Mutations at the interface of a minibinder designed against CheD

The target is a probable bacterial chemoreceptor glutamine deamidase, CheD, and the sequence used may be one domain of the protein. The site lies largely in loops, with contributions from neighbouring helices and strands.

Target sequence: MHDIRVEMADFKTAASPANLIAAAVGSCVAVCLYDSQKKLGGLAHVMLPHSKDAKAFNPNRFANLAVVEMINQLEKLGAQREFLEAKIVGGANLFPFLLKNDEEQMGFRNVVAVKEILNEMAVRIINEHVGGNLGRSVKFSLETGTVTVEIKI

Starting binder, 64 residues: MIELYKDNGDFVVRLDEEEYKGLTSVDKLDIAFDYLTEQVPPSELGKLFDIEKVDDFTWRFKPR

Modelled complex:
């Protein structure tokens, strides 16, 4: 089984057996999608809440654009929308002393944007490990659908 | 594009102005730190930093 690293502002899709890795998730959100019937999945490492411009430079930076494109790619590989389930990780507030209002925090805004786009695409979130003030690392097993989260610093 | 380089023992992260204009200073700091922690292993990074805003798109992380 091999590891596929997913860097900030990128997403990857793969079939079992594989692991998708997001090594450092701070205010970003790791969006893990899995079709357990086909054993197909993807991880999007999104860093910004949303863009209205689909032609934006590096659109995979944005939650609403990256998630949609990842779902489209999974469907082209044979995943079925009704079997896709999401697990989301991240959205930390790394500098709590600089911002007092939750709604101003980038991590909070990223989580909200991810939840909004997944709802619009009719993909259910079945688990989440979001918020807080600490970074995480994420390992997503496409063999089992298990998302392993480790707290960093 | 995000650039990371080491300068006199410090880590400097620069965000592309066109890609990241319109974000607040705190948003850009969040992104810069996320990138730093993604690119530099914990063993090389250390635990504590003094943080300097060099300009509107550039942040310096000074290990203590």
């Amino acid at each position: 089984m091999h590891d596929i690293r997913v860097e900030m502002a990128d997403f990857k899709t793969a079939a079992s057996p594989a692991n998708l890795i997001a090594a450092a998730v701070g205010s970003c959100v790791a969006v893990c999608l899995y079709d357990s019937q086909k054993k197909l999945g993807g991880l999007a490492h999104v860093m910004l809440p949303h863009s209205k411009d689909a032609k934006a430079f590096n659109p995979n930076r944005f939650a609403n654009l990256a998630v949609v494109e990842m779902i489209n790619q999974l469907e082209k590989l044979g995943a079925q929308r009704e079997f896709l389930e999401a697990k989301i990780v991240g959205g930390a507030n790394l500098f709590p002393f600089l911002l007092k209002n939750d709604e101003e925090q980038m991590g909070f805004r990223n989580v909200v944007a991810v939840k909004e786009i997944l709802n619009e695409m009719a993909v259910r979130i079945i688990n989440e490990h979001v918020g807080g003030n600490l970074g995480r690392s994420v390992k997503f097993s496409l063999e089992t659908g298990t998302v392993t989260v480790e707290i960093k610093i | 594009m995000i650039e990371l380089y080491k300068d006199n023992g410090d880590f400097v992260v620069r965000l592309d102005e066109e890609e990241y204009k319109g974000l607040t200073s705190v948003d850009k700091l969040d992104i810069a730190f996320d990138y730093l922690t993604e690119q530099v292993p914990p063993s090389e990074l250390g635990k504590l930093f003094d943080i300097e805003k060099v300009d509107d798109f550039t942040w310096r992380f000074k290990p203590r």

The binder meets CheD mainly through its first helix and the preceding loop. Hydrophobic target residues at the site include Met8, Met47, Leu48, Leu94, Phe95, Leu98, Leu99 and Met106, and polar ones include Glu7, Ser27, Arg61 and Arg109. All structures and changes in binding described here are predictions, not measurements. Each step mutates the binder and is compared with the best design so far, which stays in place unless a variant ranks better. Several mutations are always made together, so explanations are inferences about a group.

1. Lys28Leu+Asp30Asn+Ile31Val gives a large predicted loss. The variant cannot be placed reliably on the target. In the starting binder, Asp30 lies against CheD's Phe95 and Ile31 against its Met47, while Lys28 has no stable contact. The shorter valine may leave the hydrophobic surface underfilled.

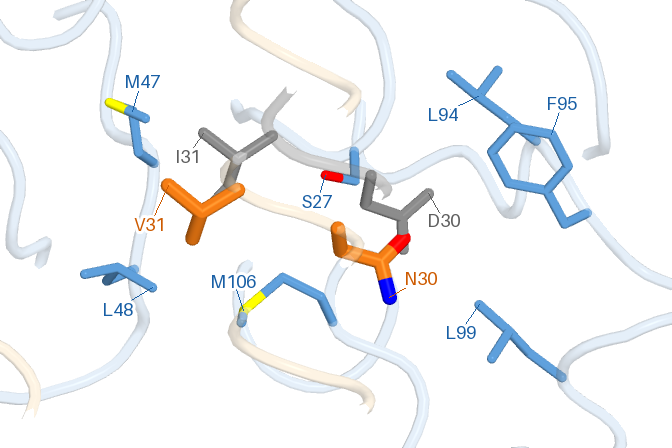
Asp30Asn and Ile31Val near CheD's Met47, Phe95 and Met106, with old side chains in gray, new ones in orange and target residues in blue. Dashes in these pictures mark polar contacts in a single prediction; the text goes by what most predictions agree on, which may be fewer bonds.

2. Asp27Met+Asp34Glu+Glu38Lys ranks far worse, and its binding mode is uncertain. Methionine cannot replace the salt bridge from Asp27 to the target's Arg109. Glutamate may be too long to reproduce the hydrogen bonds from Asp34 to the target's Ser27. Any relief from reversing the charge beside CheD's Glu7 is not apparent.

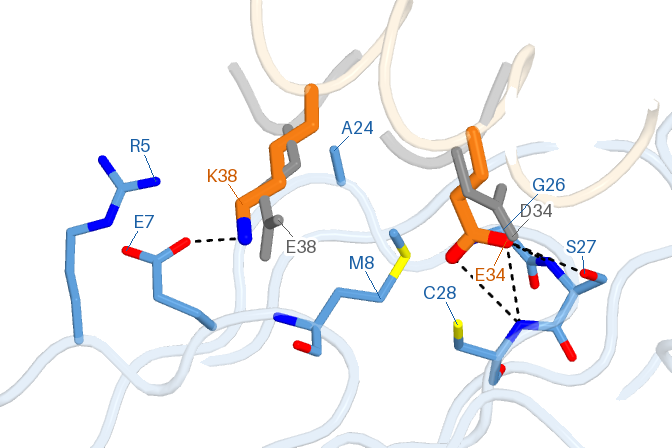
Asp34Glu and Glu38Lys with the target's Arg5, Glu7, Met8 and Ser27.

3. Leu23Asp+Asp27Asn+Ile51Val brings a large predicted loss, with no dependable model of the complex. It puts a charge where Leu23 touches the target's Leu48, neutralises the partner of the target's Arg109 and shortens a side chain resting on the target's Phe95. Any of these could contribute.

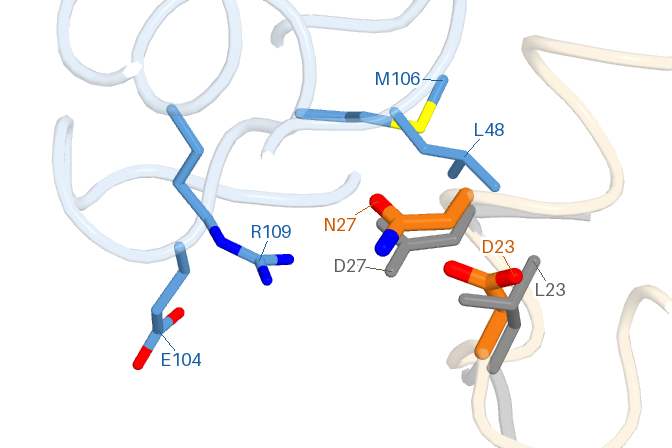
Asp27Asn and Leu23Asp beside CheD's Leu48, Met106 and Arg109.

4. Leu23Gln+Asp30Arg+Tyr35His ranks far worse. Gln23 still meets CheD's Leu48 and His35 its Met8, while Arg30 keeps the contact with its Phe95, reaches its Gln105 and hydrogen-bonds to its Asn93. The contacts alone do not explain the result, although more polar side chains may suit the leucine and methionine poorly.

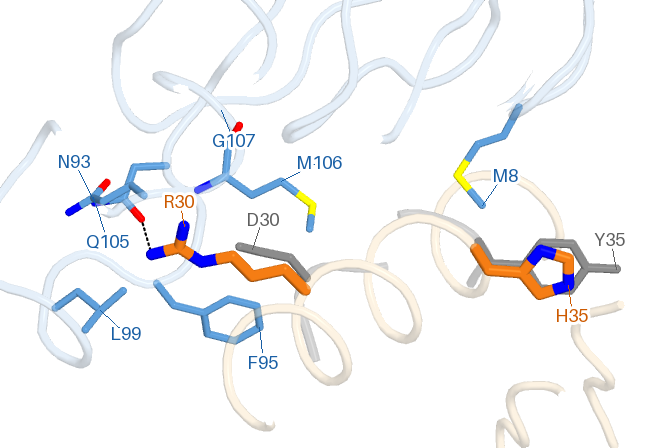
Asp30Arg and Tyr35His with the target's Met8, Asn93, Phe95 and Gln105.

5. With Met1Ala+Tyr20Lys+Phe33Ile, the predicted loss is large and no trustworthy pose emerges. Met1 only grazes the target's Phe57, so the rings seem more important: Tyr20 covers CheD's Met47 and Arg61, and Phe33 its Leu94 and Phe95. Lysine would also bring positive charge near that arginine.

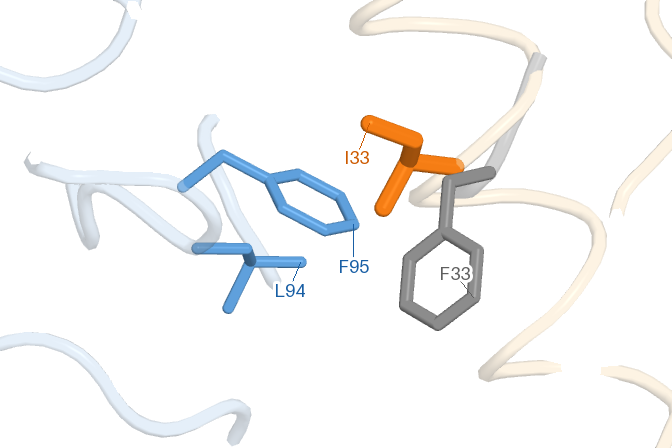
Phe33Ile next to the target's Leu94 and Phe95.

6. Asp30Glu+Thr37Arg+Glu38Asp gives a predicted gain. The longer Glu30 retains CheD's Phe95, extends to its Leu99 and Met106, and hydrogen-bonds to the Met106 backbone. Arg37 lies along the target's Ala24 and Leu94, whereas threonine only brushed Ala24. Asp38 adds a salt bridge and a backbone hydrogen bond to the target's Arg5 and keeps the bond to its Met8 backbone, though it remains near the like-charged Glu7. Broader packing and better charge pairing plausibly outweigh Leu23 losing touch with CheD's Leu48. All three mutations are carried forward.

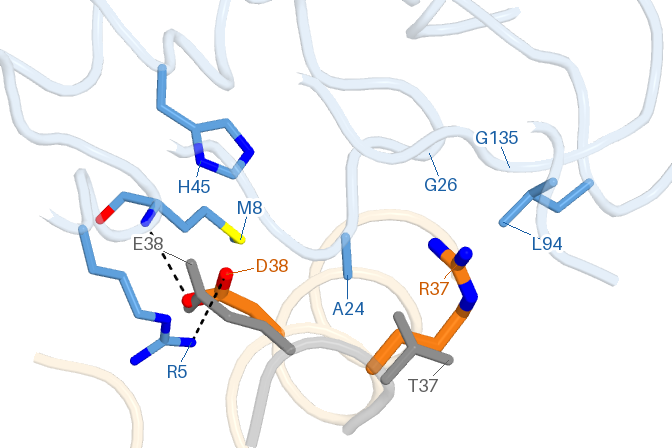
Glu38Asp and Thr37Arg among CheD's Arg5, Met8, Ala24 and Leu94.

7. Tyr20His+Leu29Gly+Asp38Ser ranks far worse. His20 hardly reaches the target's Met47 and Arg61, and Gly29 nearly loses its Phe95. Ser38 keeps the backbone bond to CheD's Arg5 but gives up the salt bridge and the contacts with its Met8. The smaller residues appear to thin the interface, and glycine may also destabilise the helix.

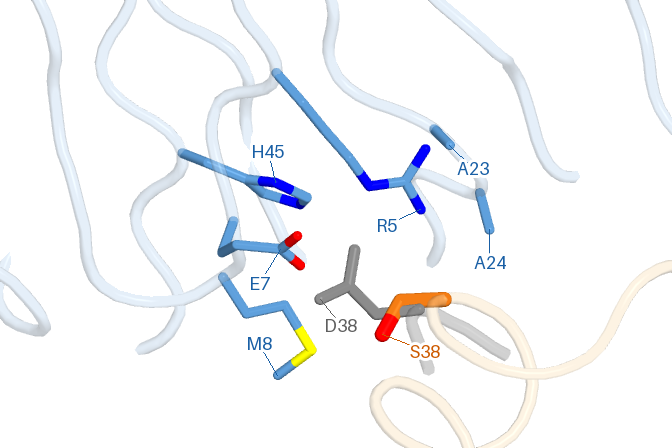
Asp38Ser beside the target's Arg5, Glu7 and Met8.

8. A large predicted loss follows Asp27Pro+Glu30Arg+Asp38Leu, for which the docking is unresolved. The mutations remove the acids that pair with CheD's Arg109, Met106 backbone and Arg5. Proline could also distort the helix.

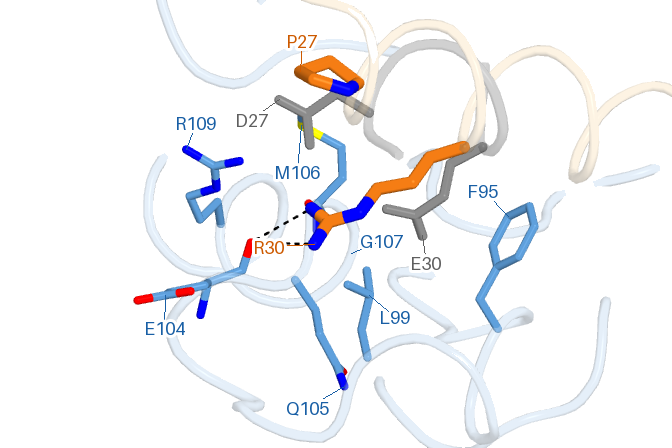
Glu30Arg and Asp27Pro near the target's Phe95, Met106 and Arg109.

9. Ala32Ser+Gly46Pro ranks better. Neither position touches CheD consistently before or after, so the contacts offer no explanation. Proline might stiffen its loop in a useful conformation. Both mutations join the best design so far.

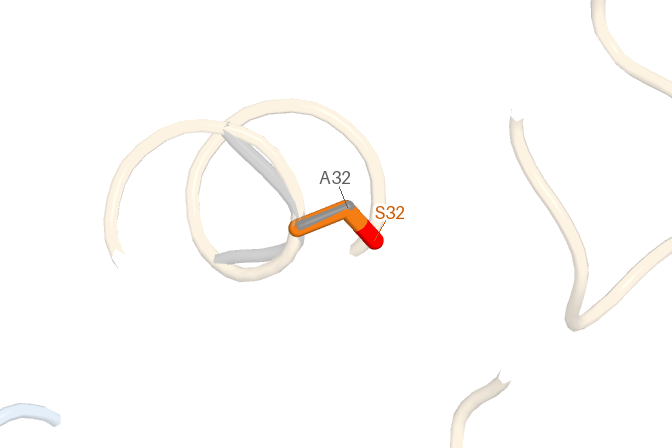
Ala32Ser, with no target residue close enough to be drawn.

10. Val26Asp+Leu29Val+Phe33Tyr produces a large predicted loss. Asp26 keeps the target's Leu98 but exchanges its Leu99 for Lys100. Val29 scarcely reaches CheD's Phe95, while Tyr33 preserves the contacts of phenylalanine. Glu30 also stops packing against the target's Leu99 and Met106. A charge and a shorter side chain probably fit this hydrophobic patch less well.

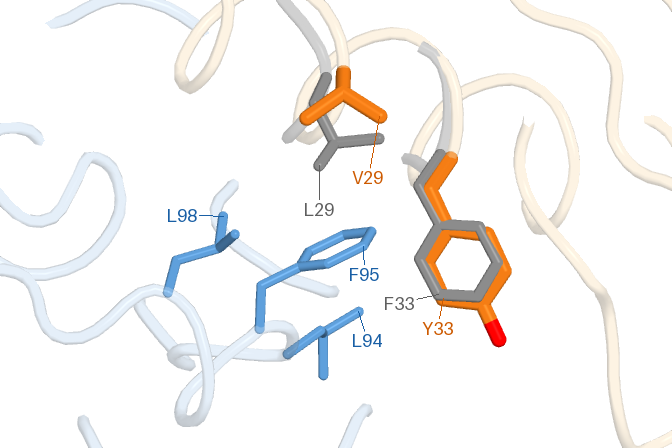
Phe33Tyr and Leu29Val with CheD's Leu94, Phe95 and Leu98.

11. Tyr20Glu+Leu23Ala+Asp34Asn ranks far worse. Glu20 forms a salt bridge with the target's Arg61 but abandons its Met47, and Ala23 no longer meets its Leu48. Asn34 preserves the hydrogen bonds to CheD's Ser27 but loses packing with its Met8 and Gly26, and Glu30 loses its bond to the target's Met106. The new charge pairing seems not to compensate.

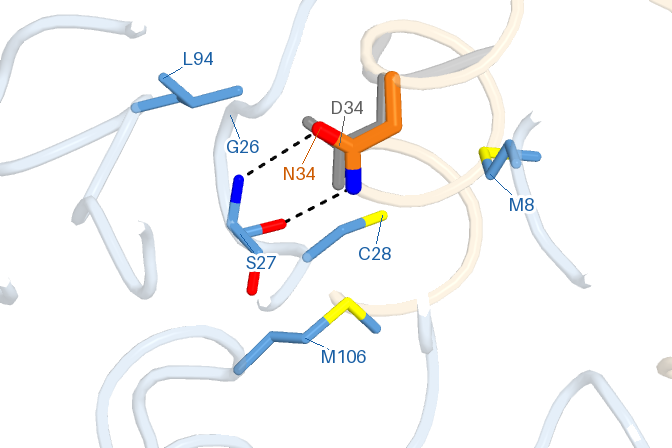
Asp34Asn among the target's Met8, Gly26, Ser27 and Cys28.

12. For Asp27Gln+Asp34Lys, the predicted loss is large and the binder's position is indeterminate. Glutamine cannot form the salt bridge to CheD's Arg109. Lysine is long and cannot accept hydrogen bonds, probably a poor match for the place Asp34 occupies against the target's Gly26, Ser27 and Cys28.

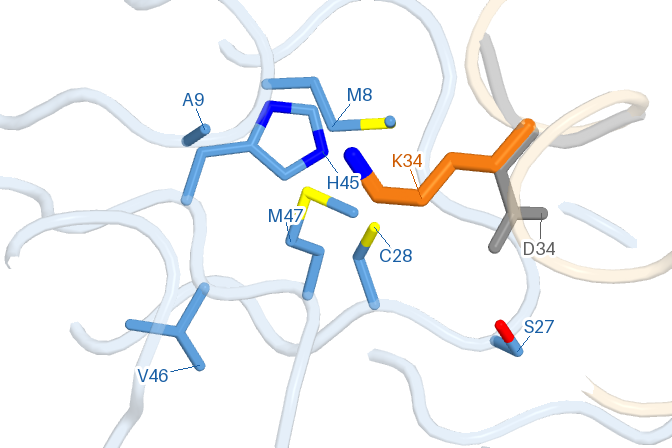
Asp34Lys, with the variant laid onto the earlier design's pose, near CheD's Met8, Ser27 and Cys28.

13. Tyr20Ser+Val26Pro+Tyr35Met ranks far worse, without a credible bound arrangement. It removes the rings that cover the target's Met47, Arg61 and Met8, and replaces the valine against its Leu98 and Leu99. Reduced packing is a likely cause.

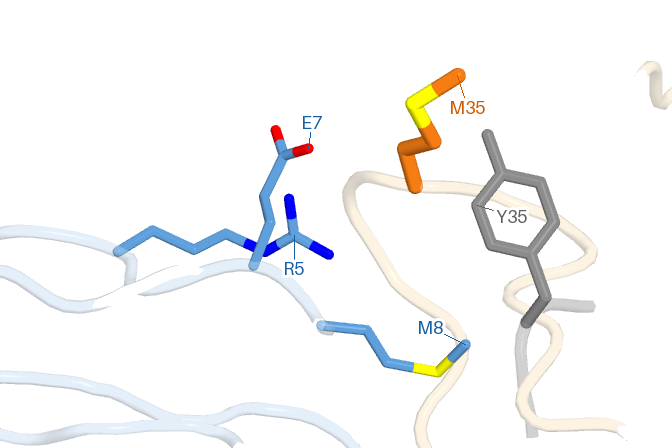
Tyr35Met, superposed on the earlier design's pose, beside the target's Arg5, Glu7 and Met8.

14. Glu30Asn+Asp38Glu gives a predicted loss, more moderate than the preceding ones. Asn30 still touches CheD's Phe95 and Met106 but loses its Leu99 and the backbone hydrogen bond. Glu38 keeps its bond to the target's Met8, yet packs against its Glu7 and forms no salt bridge with its Arg5. Arg37 also leaves the target's Leu94. Side-chain length appears to matter, even where charge is conserved.

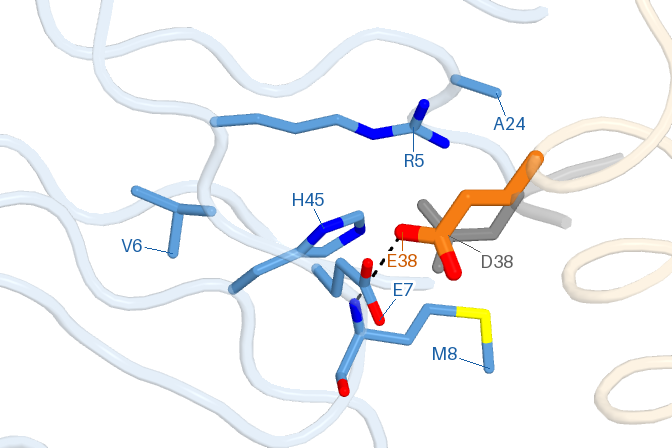
Asp38Glu with CheD's Arg5, Glu7 and Met8.

15. Asp27His+Tyr35Ala ranks far worse. His27 stays on the target's Met106 and bonds to its Glu104 backbone, but the salt bridge to its Arg109 disappears. Ala35 still touches CheD's Met8 with a much smaller surface. Glu30, Ile31 and Asp34 also shed contacts, suggesting a less snug helix.

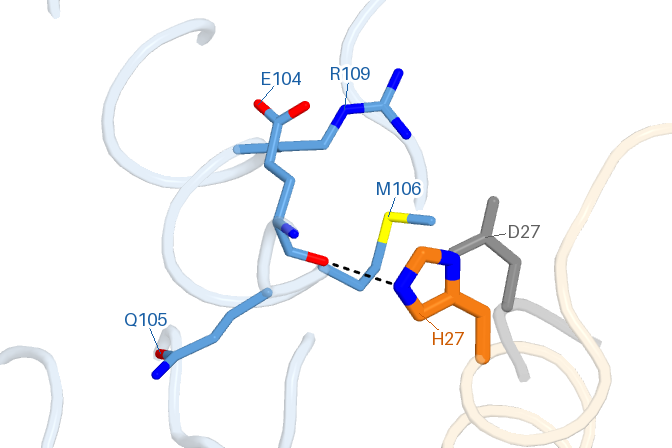
Asp27His near the target's Glu104, Met106 and Arg109.

16. Val26Thr+Leu45Arg+Leu48Asp yields a predicted gain. Thr26 keeps CheD's Leu99 but not its Leu98, Arg45 newly grazes its Ile153, and the binder's position 48 remains without a stable contact. These contacts do not account for the gain, which might reflect a more polar binder surface. All three mutations are retained.

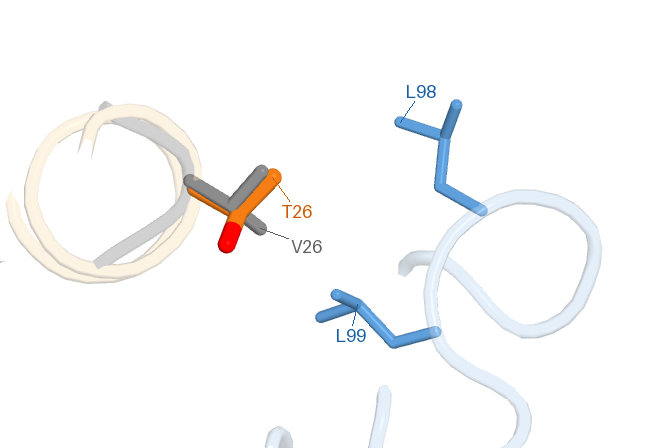
Val26Thr beside CheD's Leu98 and Leu99.

17. Glu30Gln+Asp34Leu+Tyr35Phe ranks far worse, and the modelled complex is unreliable. Leucine cannot make the side-chain hydrogen bonds from Asp34 to the target's Ser27. That is the most drastic change chemically, though the neutral Gln30 near CheD's Met106 and the missing hydroxyl near its Met8 may contribute.

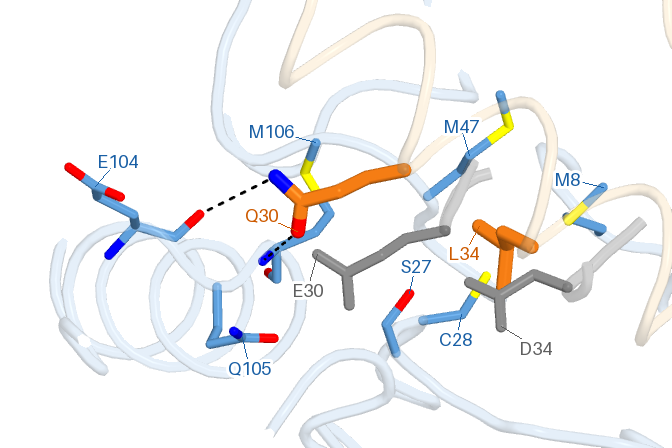
Glu30Gln and Asp34Leu with the target's Met8, Ser27, Cys28 and Met106.

18. Tyr20Asp+Leu23Tyr leads to a large predicted loss. Asp20 leaves CheD's Arg61 and only skims its Met47, while Tyr23 maintains contact with its Leu48. The binder's Glu19 trades a backbone bond to that arginine for a salt bridge, and Glu30 loses its bond to the target's Met106. A ring at 23 apparently cannot substitute for the one at 20.

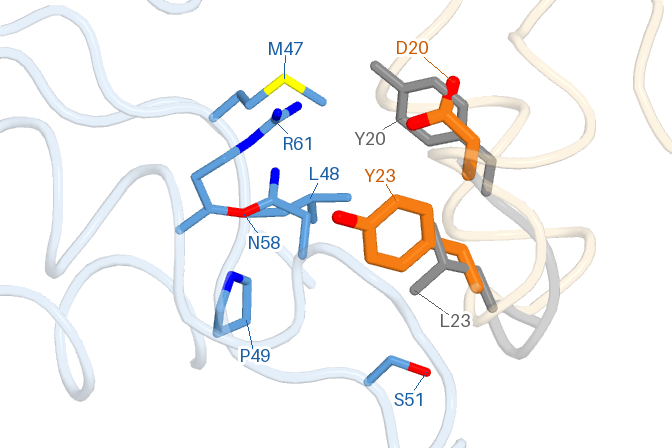
Leu23Tyr and Tyr20Asp near the target's Met47, Leu48 and Arg61.

19. Ile31Phe+Arg37Lys ranks far worse. Ile31 sits among CheD's Met47, Leu48 and Met106, whereas phenylalanine keeps Met47 and contacts Met8 in place of the other two. Lys37 loses the target's Leu94 and hardly meets its Ala24. Tyr20 also parts from the target's Met47, so the bulkier residue at 31 may disturb the surrounding fit.

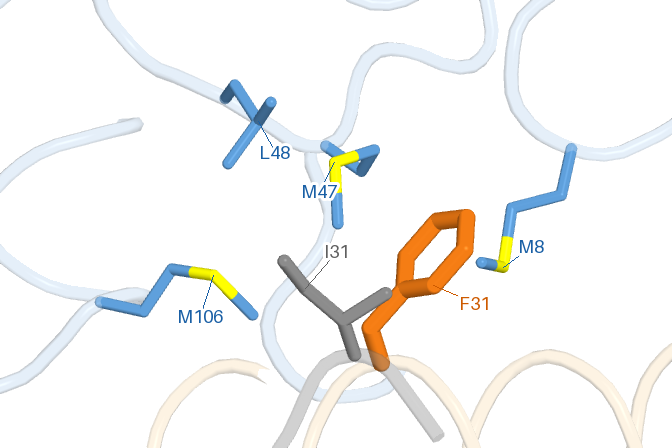
Ile31Phe among CheD's Met8, Met47, Leu48 and Met106.

The best design overall comes from step 16 and carries Val26Thr+Asp30Glu+Ala32Ser+Thr37Arg+Glu38Asp+Leu45Arg+Gly46Pro+Leu48Asp. It shows a large predicted gain over the start, and its interface is modelled with confidence.

Final sequence: MIELYKDNGDFVVRLDEEEYKGLTSTDKLEISFDYLRDQVPPSERPKDFDIEKVDDFTWRFKPR

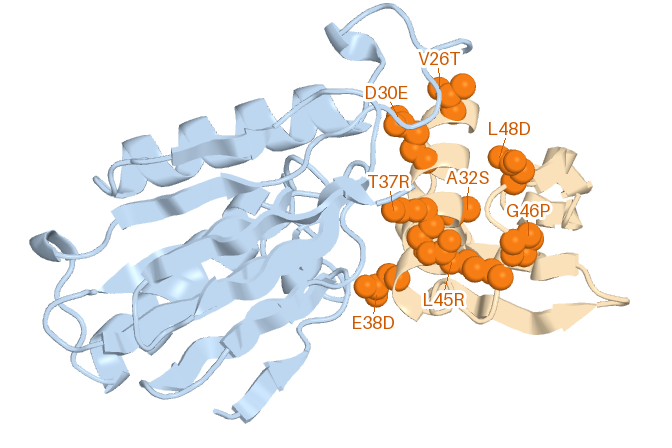
The final complex, with CheD in pale blue, the binder in pale orange and side chains that differ from the start as orange spheres.

The predictions favor a binder that combines hydrophobic coverage with acids of the right length, although no position is tested alone. Asp27 pairs with CheD's Arg109, Asp34 hydrogen-bonds to its Ser27, the longer Glu30 reaches its Met106 backbone, and the short Asp38 engages its Arg5 and Met8. For packing, the favored residues are Tyr20 on the target's Met47 and Arg61, Leu23 on its Leu48, Ile31 among its Met47, Leu48 and Met106, and Tyr35 on its Met8. Leu29, Phe33 and Ile51 surround the target's Phe95, and a long Arg37 spans its Ala24 and Leu94. Position 26 accepts a small, uncharged valine or threonine, and peripheral positions 32, 45, 46 and 48 tolerate change. The predictions argue against neutralising or reversing the interface acids, shrinking the hydrophobic side chains or making them polar, enlarging position 31, and giving up packing at position 20 for a salt bridge.